A methionine at the very N-terminus of the target, a DUF503 domain-containing protein from Aerococcus, lies against side chains from three helices of an 84-residue minibinder. Beside it, the site extends across a set of β-strands and their neighboring loops.

The target sequence is: MYVLAFELTCRLSGIQSLKDKRRLIKSIIQRCQRNYGVSAAEIAHLDDHHFMSLGFALVSNTYSKTRNRLLQLKEEVEMTYPIEIVACDWYEGV

The starting binder is: SSPAERKRRFKARAVASLAAFVAKLLRARSPGAVDAAKSALRGFARFVEENPSLAQYREKLANVVRENPPEDPKDLEELLEILS

Predicted complex (target, then binder):
Amino acid sequence: MYVLAFELTCRLSGIQSLKDKRRLIKSIIQRCQRNYGVSAAEIAHLDDHHFMSLGFALVSNTYSKTRNRLLQLKEEVEMTYPIEIVACDWYEGV
Amino acid sequence: SSPAERKRRFKARAVASLAAFVAKLLRARSPGAVDAAKSALRGFARFVEENPSLAQYREKLANVVRENPPEDPKDLEELLEILS
């Protein structure tokens, strides 16, 4: 069993309200869940429409495939949405 | 270190990553965070069925849920049931 998770912290472009931010996040999460089978939600910056931090996790029996899927997810989000990823933090066991 | 010890460390790290992710979701209380936590824990439960040695980590994950309970008691009950 492999569990890989990361947080993407993004600067938002053209978002002027928390309502518009939540609509964008819903779209991103639904797309990522559909295309990559991830568990996902917003985890930080909930009250700030200039930023978002989204958490994503996958559970799999293949490490390299799981890492590649999360890296593909990151690339697809950057290409599809008007956002700038300013941090990508992987969860590591402590 | 031995291959068996490295394998145990790897499973422990995977569970620790899952625990940290679930804890952050439940503390965030964002829309869909509880459903994301349920989804991740259902993934773990399925791997326990295929790999019974993972069952030893159920209580660790249950403790994370109890330390970070969702607002709705029905959600807490369901999260713990996934781990039972």

Binder helix 1 lies across the strands, with Phe21 over the target's Gly55, Phe56 and Ala57, while helix 2 runs past target Ser39 toward Met1. All structures and outcomes here come from computation, and none is measured. Each variant is made from the running best and compared with it.

The replacement p.Ala28Gly removes a helix 1 methyl group that rests on target Ile43. Predicted binding is greatly reduced. The model can no longer place the binder with confidence, perhaps because glycine both gives up a nonpolar contact and loosens the helix.

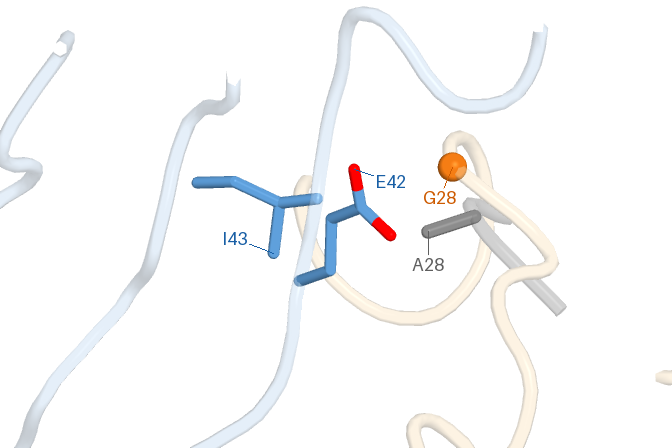
The p.Ala28Gly site beside target Glu42 and Ile43, with the old side chain in gray, the new residue in orange and the target in blue. The close-ups each come from a single predicted structure, whose polar contacts are dashed; only those that persist from model to model count as bonds in the text.

In helix 2, p.Phe44Trp enlarges a ring that lies against target Met1. Predicted binding is essentially unchanged, and Phe44 stays. Tryptophan meets the same methionine, so its extra surface apparently adds little.

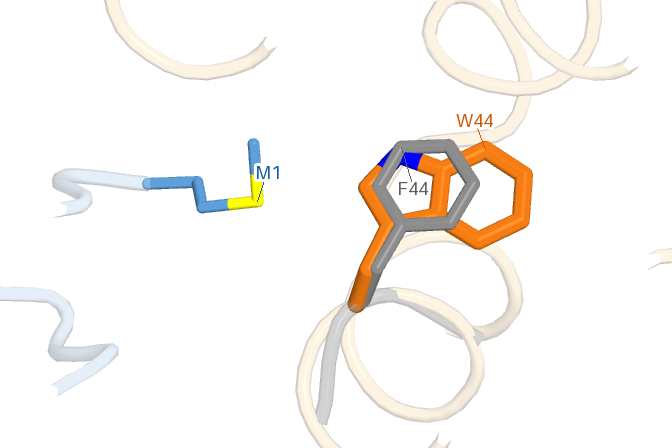
The p.Phe44Trp replacement beside target Met1.

The same exchange in helix 1, p.Phe10Trp, alters a residue with no consistent target contact. This variant ranks about level with the start and is not kept. The indole reaches target Tyr2 and Val94, a reminder that added contacts need not bring an advantage.

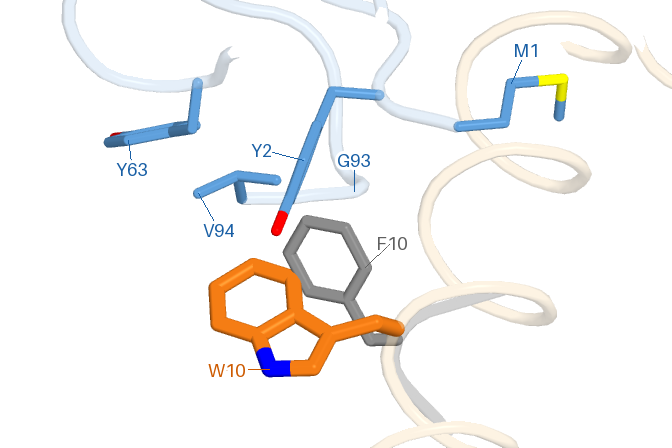
The p.Phe10Trp replacement with target Met1, Tyr2, Tyr63, Gly93 and Val94.

With p.Phe10Val, that unengaged phenylalanine becomes a small branched residue. Predicted binding is improved, making this the running best. Val10 sits against target Tyr2, and binder Ala16 now meets target Gly93. A compact side chain may let this end of the helix settle more comfortably than either aromatic does.

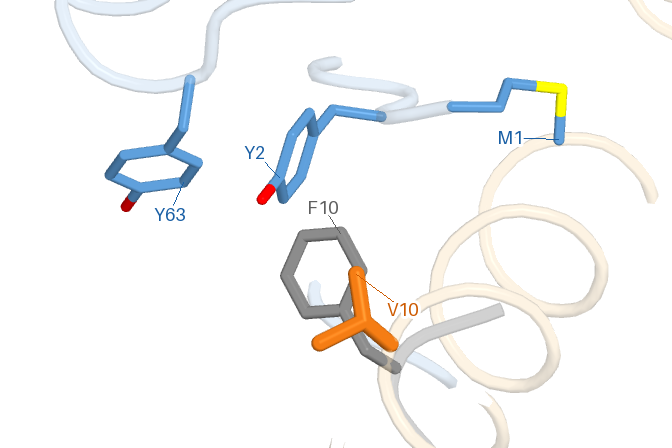
The p.Phe10Val replacement with target Met1, Tyr2 and Tyr63.

Next, p.Val10Arg trades the valine on target Tyr2 for a long, positively charged side chain. The predicted effect is negative. Arginine only grazes target Val94, and binder Ala16 parts from target Gly93. A flexible cation is probably a poor substitute for compact packing in this already basic stretch of helix.

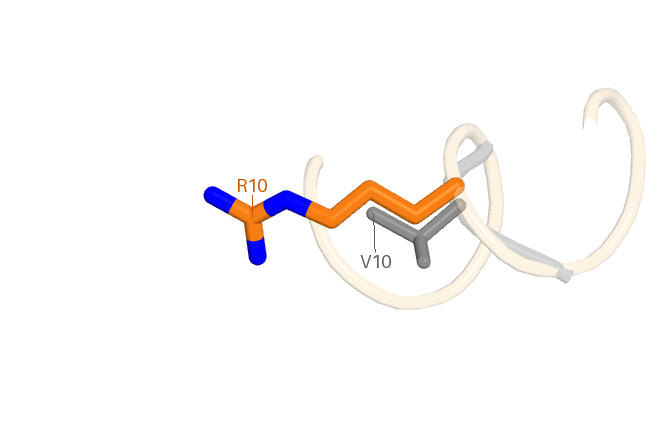
The p.Val10Arg replacement, with the previous binder superimposed on the new pose.

In helix 2, p.Glu50Asp shortens an acidic side chain that just brushes target Asn61. The variant is inferior by the score. Aspartate holds no consistent contact with the target. So marginal a loss explains little, though aspartate's lower helix propensity may contribute.

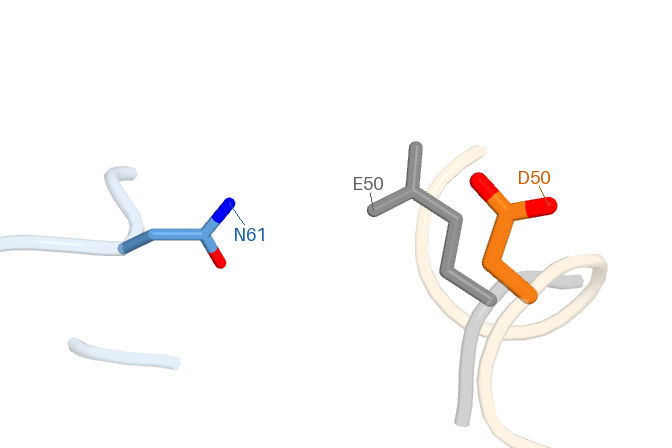
The p.Glu50Asp replacement near target Asn61.

The replacement p.Ser17His changes a helix 1 serine that sits against target Val3 and hydrogen-bonds to the backbone of target Gly93. By the model, this variant is much less likely to bind. Histidine lies against target Tyr91 and Glu92 instead, and binder Ala16 loses Gly93. The ring seems too large for a spot where a short hydroxyl reaches the main chain.

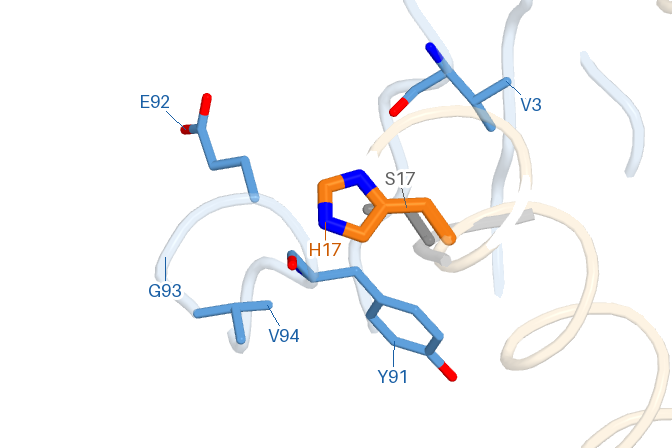
The p.Ser17His replacement with target Val3 and Tyr91 through Val94.

One turn earlier, p.Ala14Leu enlarges an alanine nestled against target Met1, Tyr2 and Val3. Predicted binding is sharply reduced. Leu14 leaves those residues for target Gly93, forming a hydrogen bond between the backbones. Binder Ala36 gains target Ser39, but binder Val10, Ala16 and Ser17 each lose a contact, suggesting that the nonpolar bulk pries helix 1 from its seat.

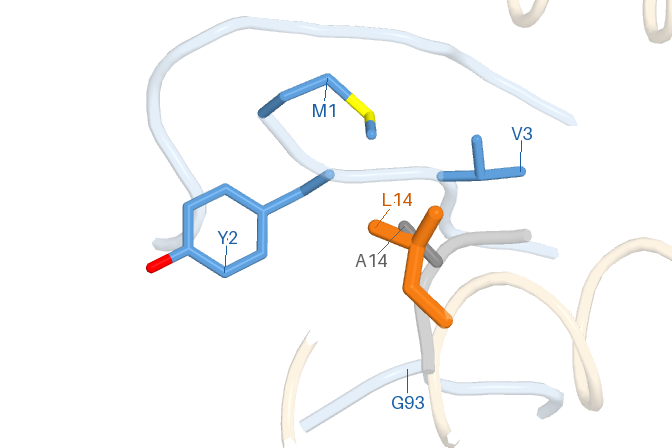
The p.Ala14Leu replacement with target Met1, Tyr2, Val3 and Gly93.

In helix 2, p.Gly43Leu adds a side chain where glycine only skims target Val59. The variant ranks far worse. Leucine does press against Val59, while binder Ala16 loses target Gly93. The glycine may be what allows a close approach, with leucine acting as a wedge.

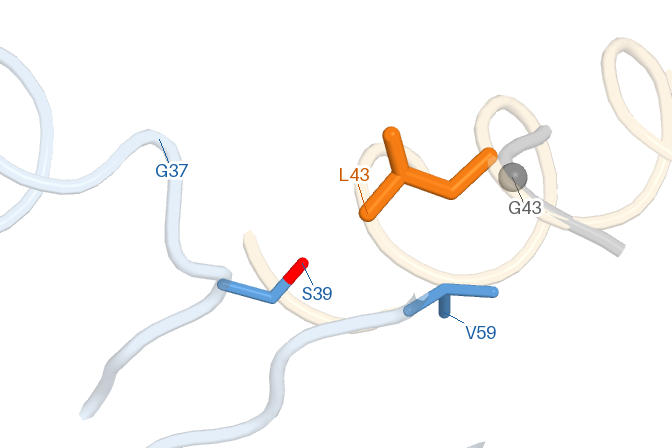
The p.Gly43Leu replacement with target Gly37, Ser39 and Val59.

The replacement p.Val15Glu puts a charge at a helix 1 position in glancing contact with target Met1. The predicted effect is strongly negative. The binder shifts: Glu15 grazes target Trp90, Arg13 forms a salt bridge with target Asp89, and Ala16 meets target Tyr91. Meanwhile, binder Val10 and Ala14 lose target Tyr2, and Ala14 also loses Met1. Valine may help position the helix through nonpolar packing that a carboxylate cannot supply.

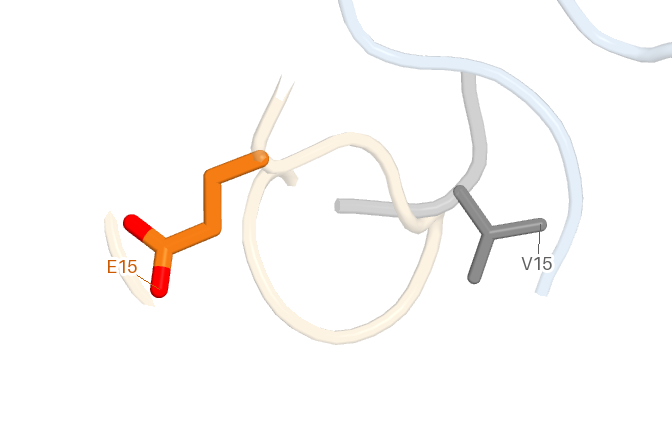
The p.Val15Glu replacement, with the previous binder superimposed on the new pose.

With p.Lys24Gly, helix 1 gives up a lysine that forms a salt bridge with target Glu7 and lies along target Ile43 and Tyr91. The model makes binding far less likely. No reliable placement emerges, and the loss of charge pairing, of aliphatic packing and of helix stability could all be responsible.

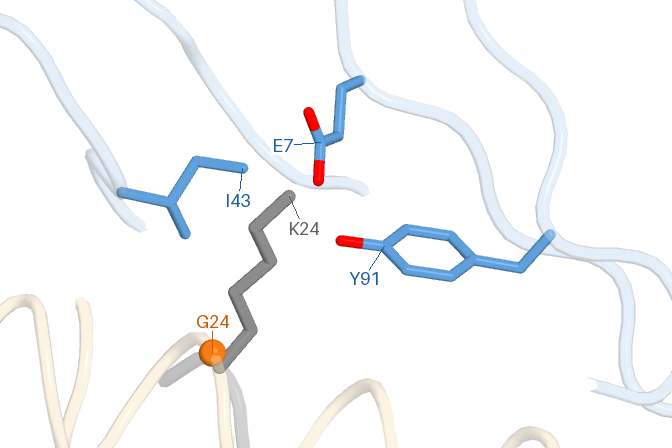
The p.Lys24Gly variant superimposed on the earlier pose, with target Glu7, Ile43 and Tyr91.

In binder helix 2, p.Ala40Ser adds a hydroxyl to a residue whose backbone hydrogen-bonds to target Ser39. Predicted binding is about the same, so alanine stays. Serine also bonds to that residue, while binder Ala16 loses target Gly93 and binder Leu25 loses target Ala41. The small addition appears to be accommodated without net benefit.

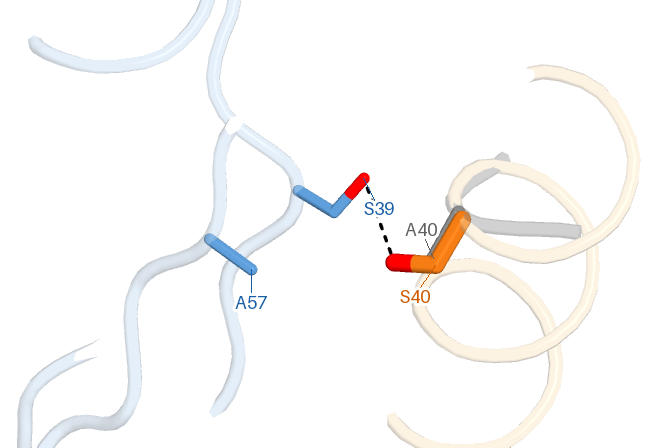
The p.Ala40Ser replacement with target Ser39 and Ala57.

The replacement p.Lys11Asp reverses the charge of a helix 1 residue that has no lasting contact with the target. Predicted binding is greatly improved, and p.Phe10Val + p.Lys11Asp becomes the running best. Asp11 hydrogen-bonds to the backbone of target Met1, plausibly securing the end of that chain. An acid may also ease repulsion among the binder's nearby lysine and arginines.

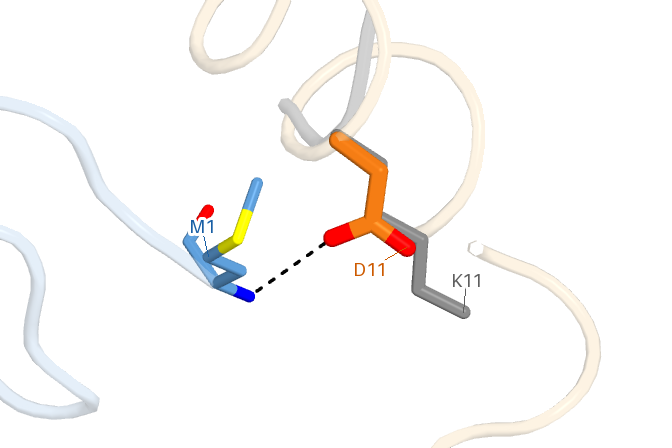
The p.Lys11Asp replacement beside target Met1.

On this new background, p.Val10Arg again replaces the valine that rests on target Tyr2. It ranks worse than the running best. This time arginine keeps the Tyr2 contact, so losing that partner cannot be the whole explanation. The position seems to prefer a compact, uncharged side chain.

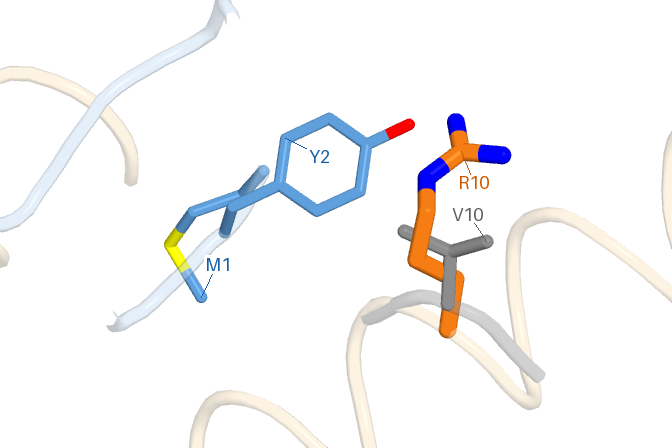
The p.Val10Arg replacement with target Met1 and Tyr2.

With p.Ala14Asn, a polar amide takes the place of the methyl against target Met1, Tyr2 and Val3. Predicted binding is effectively unchanged, and Ala14 is retained. Asparagine keeps those partners, adds target Gly93, and hydrogen-bonds to the backbones of Met1, Val3 and Gly93. These bonds, which a leucine side chain cannot make, may offset the cost of its size.

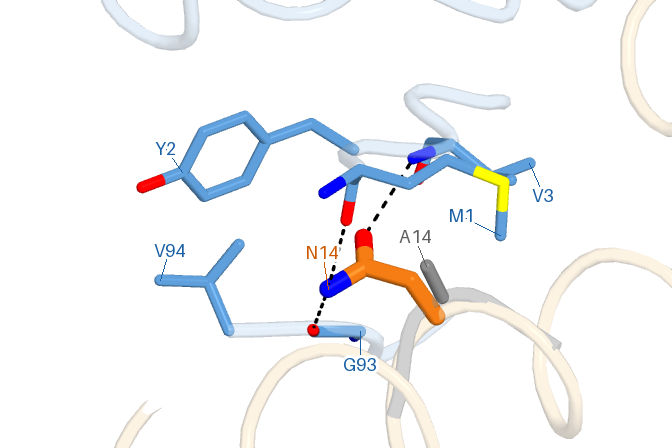
The p.Ala14Asn replacement with target Met1, Tyr2, Val3, Gly93 and Val94.

The replacement p.Phe21Tyr adds a hydroxyl to the helix 1 ring seated among target Ser39, Gly55, Phe56, Ala57 and Tyr91. By the score, the variant is far inferior. Tyrosine keeps those neighbors, reaches target Ala5, and hydrogen-bonds to both backbone and side chain of target Ser39. Helix 2 also gains contacts with that serine, but binder Ala20, Leu25 and Ala36 lose target Tyr91, Ala41 and Ala40, respectively. Burying the hydroxyl and disturbing the surrounding packing probably cost more than the bonds return.

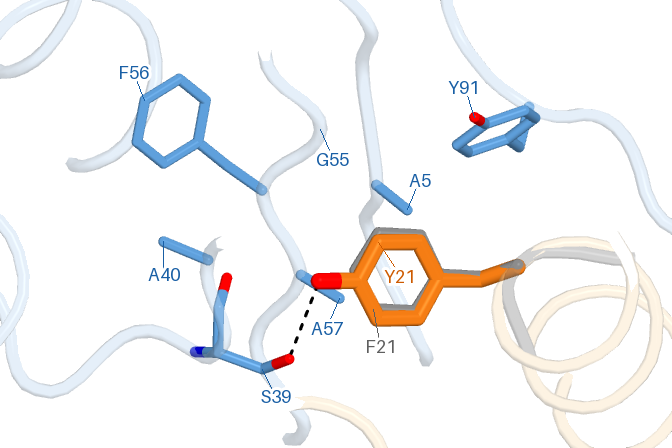
The p.Phe21Tyr replacement among target Ala5, Ser39, Gly55, Phe56, Ala57 and Tyr91.

In p.Val15Phe, an aromatic ring replaces the valine that lightly touches target Met1. Predicted binding is reduced. Phenylalanine touches Met1 just as lightly, so the contacts do not explain the result. As with glutamate here, the binder's own packing may suffer.

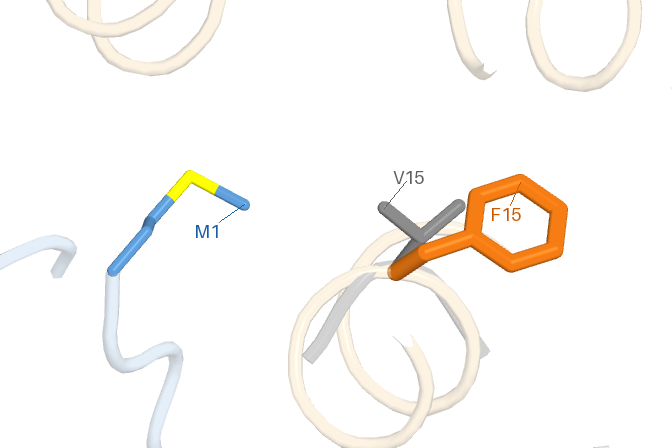
The p.Val15Phe replacement near target Met1.

The replacement p.Ala40His places a ring where the binder's backbone bonds to target Ser39. Its predicted effect is heavily negative. Histidine lies against target Ala57, and the original bond is gone. Binder Asp11 loses its bond to target Met1, while binder Ala20 and Phe21 lose target Tyr91 and Ser39, respectively. A gap that admits alanine or serine is apparently too narrow for imidazole.

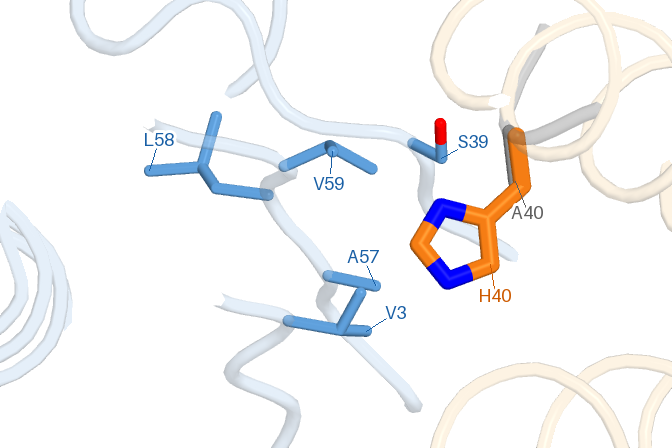
The p.Ala40His replacement with target Val3, Ser39, Ala57, Leu58 and Val59.

With p.Ala14Ile, a β-branched side chain replaces the alanine facing target Met1, Tyr2 and Val3. This variant ranks much worse. Ile14 retains only Tyr2, the bond from binder Asp11 to Met1 disappears, and binder Ser17 and Phe21 lose target Val3 and Ser39, respectively. Like leucine, isoleucine seems to crowd the target's backbone without offering asparagine's compensating hydrogen bonds.

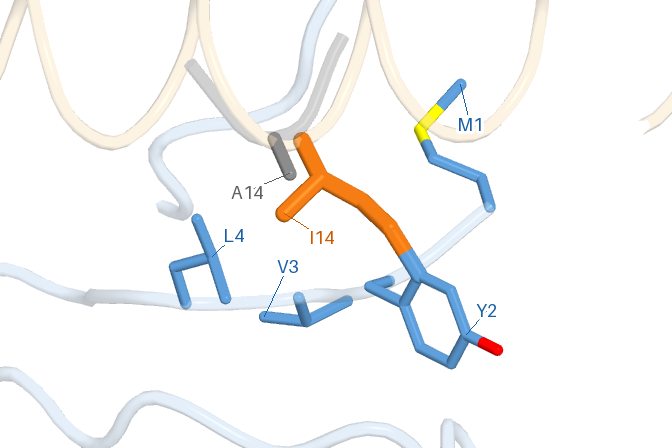
The p.Ala14Ile replacement with target Met1, Tyr2, Val3 and Leu4.

The best design overall is p.Phe10Val + p.Lys11Asp, which ranks far better than the start and has a confidently predicted interface.

Its sequence is: SSPAERKRRVDARAVASLAAFVAKLLRARSPGAVDAAKSALRGFARFVEENPSLAQYREKLANVVRENPPEDPKDLEELLEILS

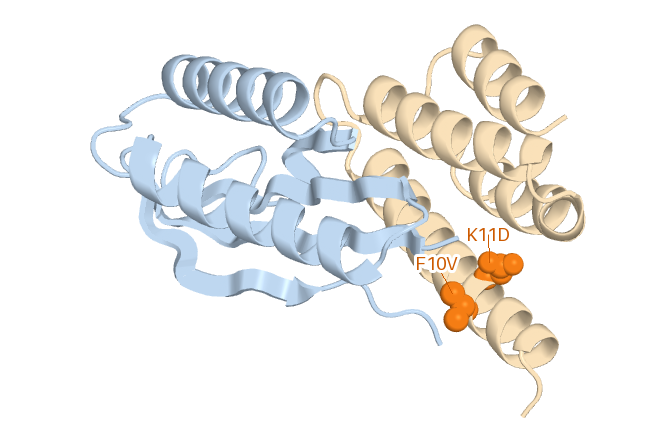
The final complex, with the target in pale blue, the binder in pale orange and the side chains of p.Phe10Val + p.Lys11Asp as orange spheres.

Against this target, the predictions favor a binder that holds the N-terminus while lying close against the strands. At the N-terminus, they favor a compact nonpolar residue at binder position 10 against target Tyr2, and aspartate at position 11 for the backbone of target Met1. Binder Phe44, Phe47 and Leu54 surround that methionine, with tryptophan tolerated at 44. Across the strands, the preferred binder residues are phenylalanine at 21, lysine at 24 paired with target Glu7, and alanine at 28 on target Ile43.

Where the chains approach closely, the predictions favor small binder residues: alanine at 14 (or asparagine, which bonds to the target's backbone), serine at 17, alanine or serine at 40, and glycine at 43. Binder Val15 and Glu50 are also favored over the alternatives tried, despite their faint contacts. The changes to avoid, by the model, are bulky side chains at those close approaches, glycine at 24 or 28, arginine at 10, and a hydroxyl on the ring at 21, even when it brings new hydrogen bonds.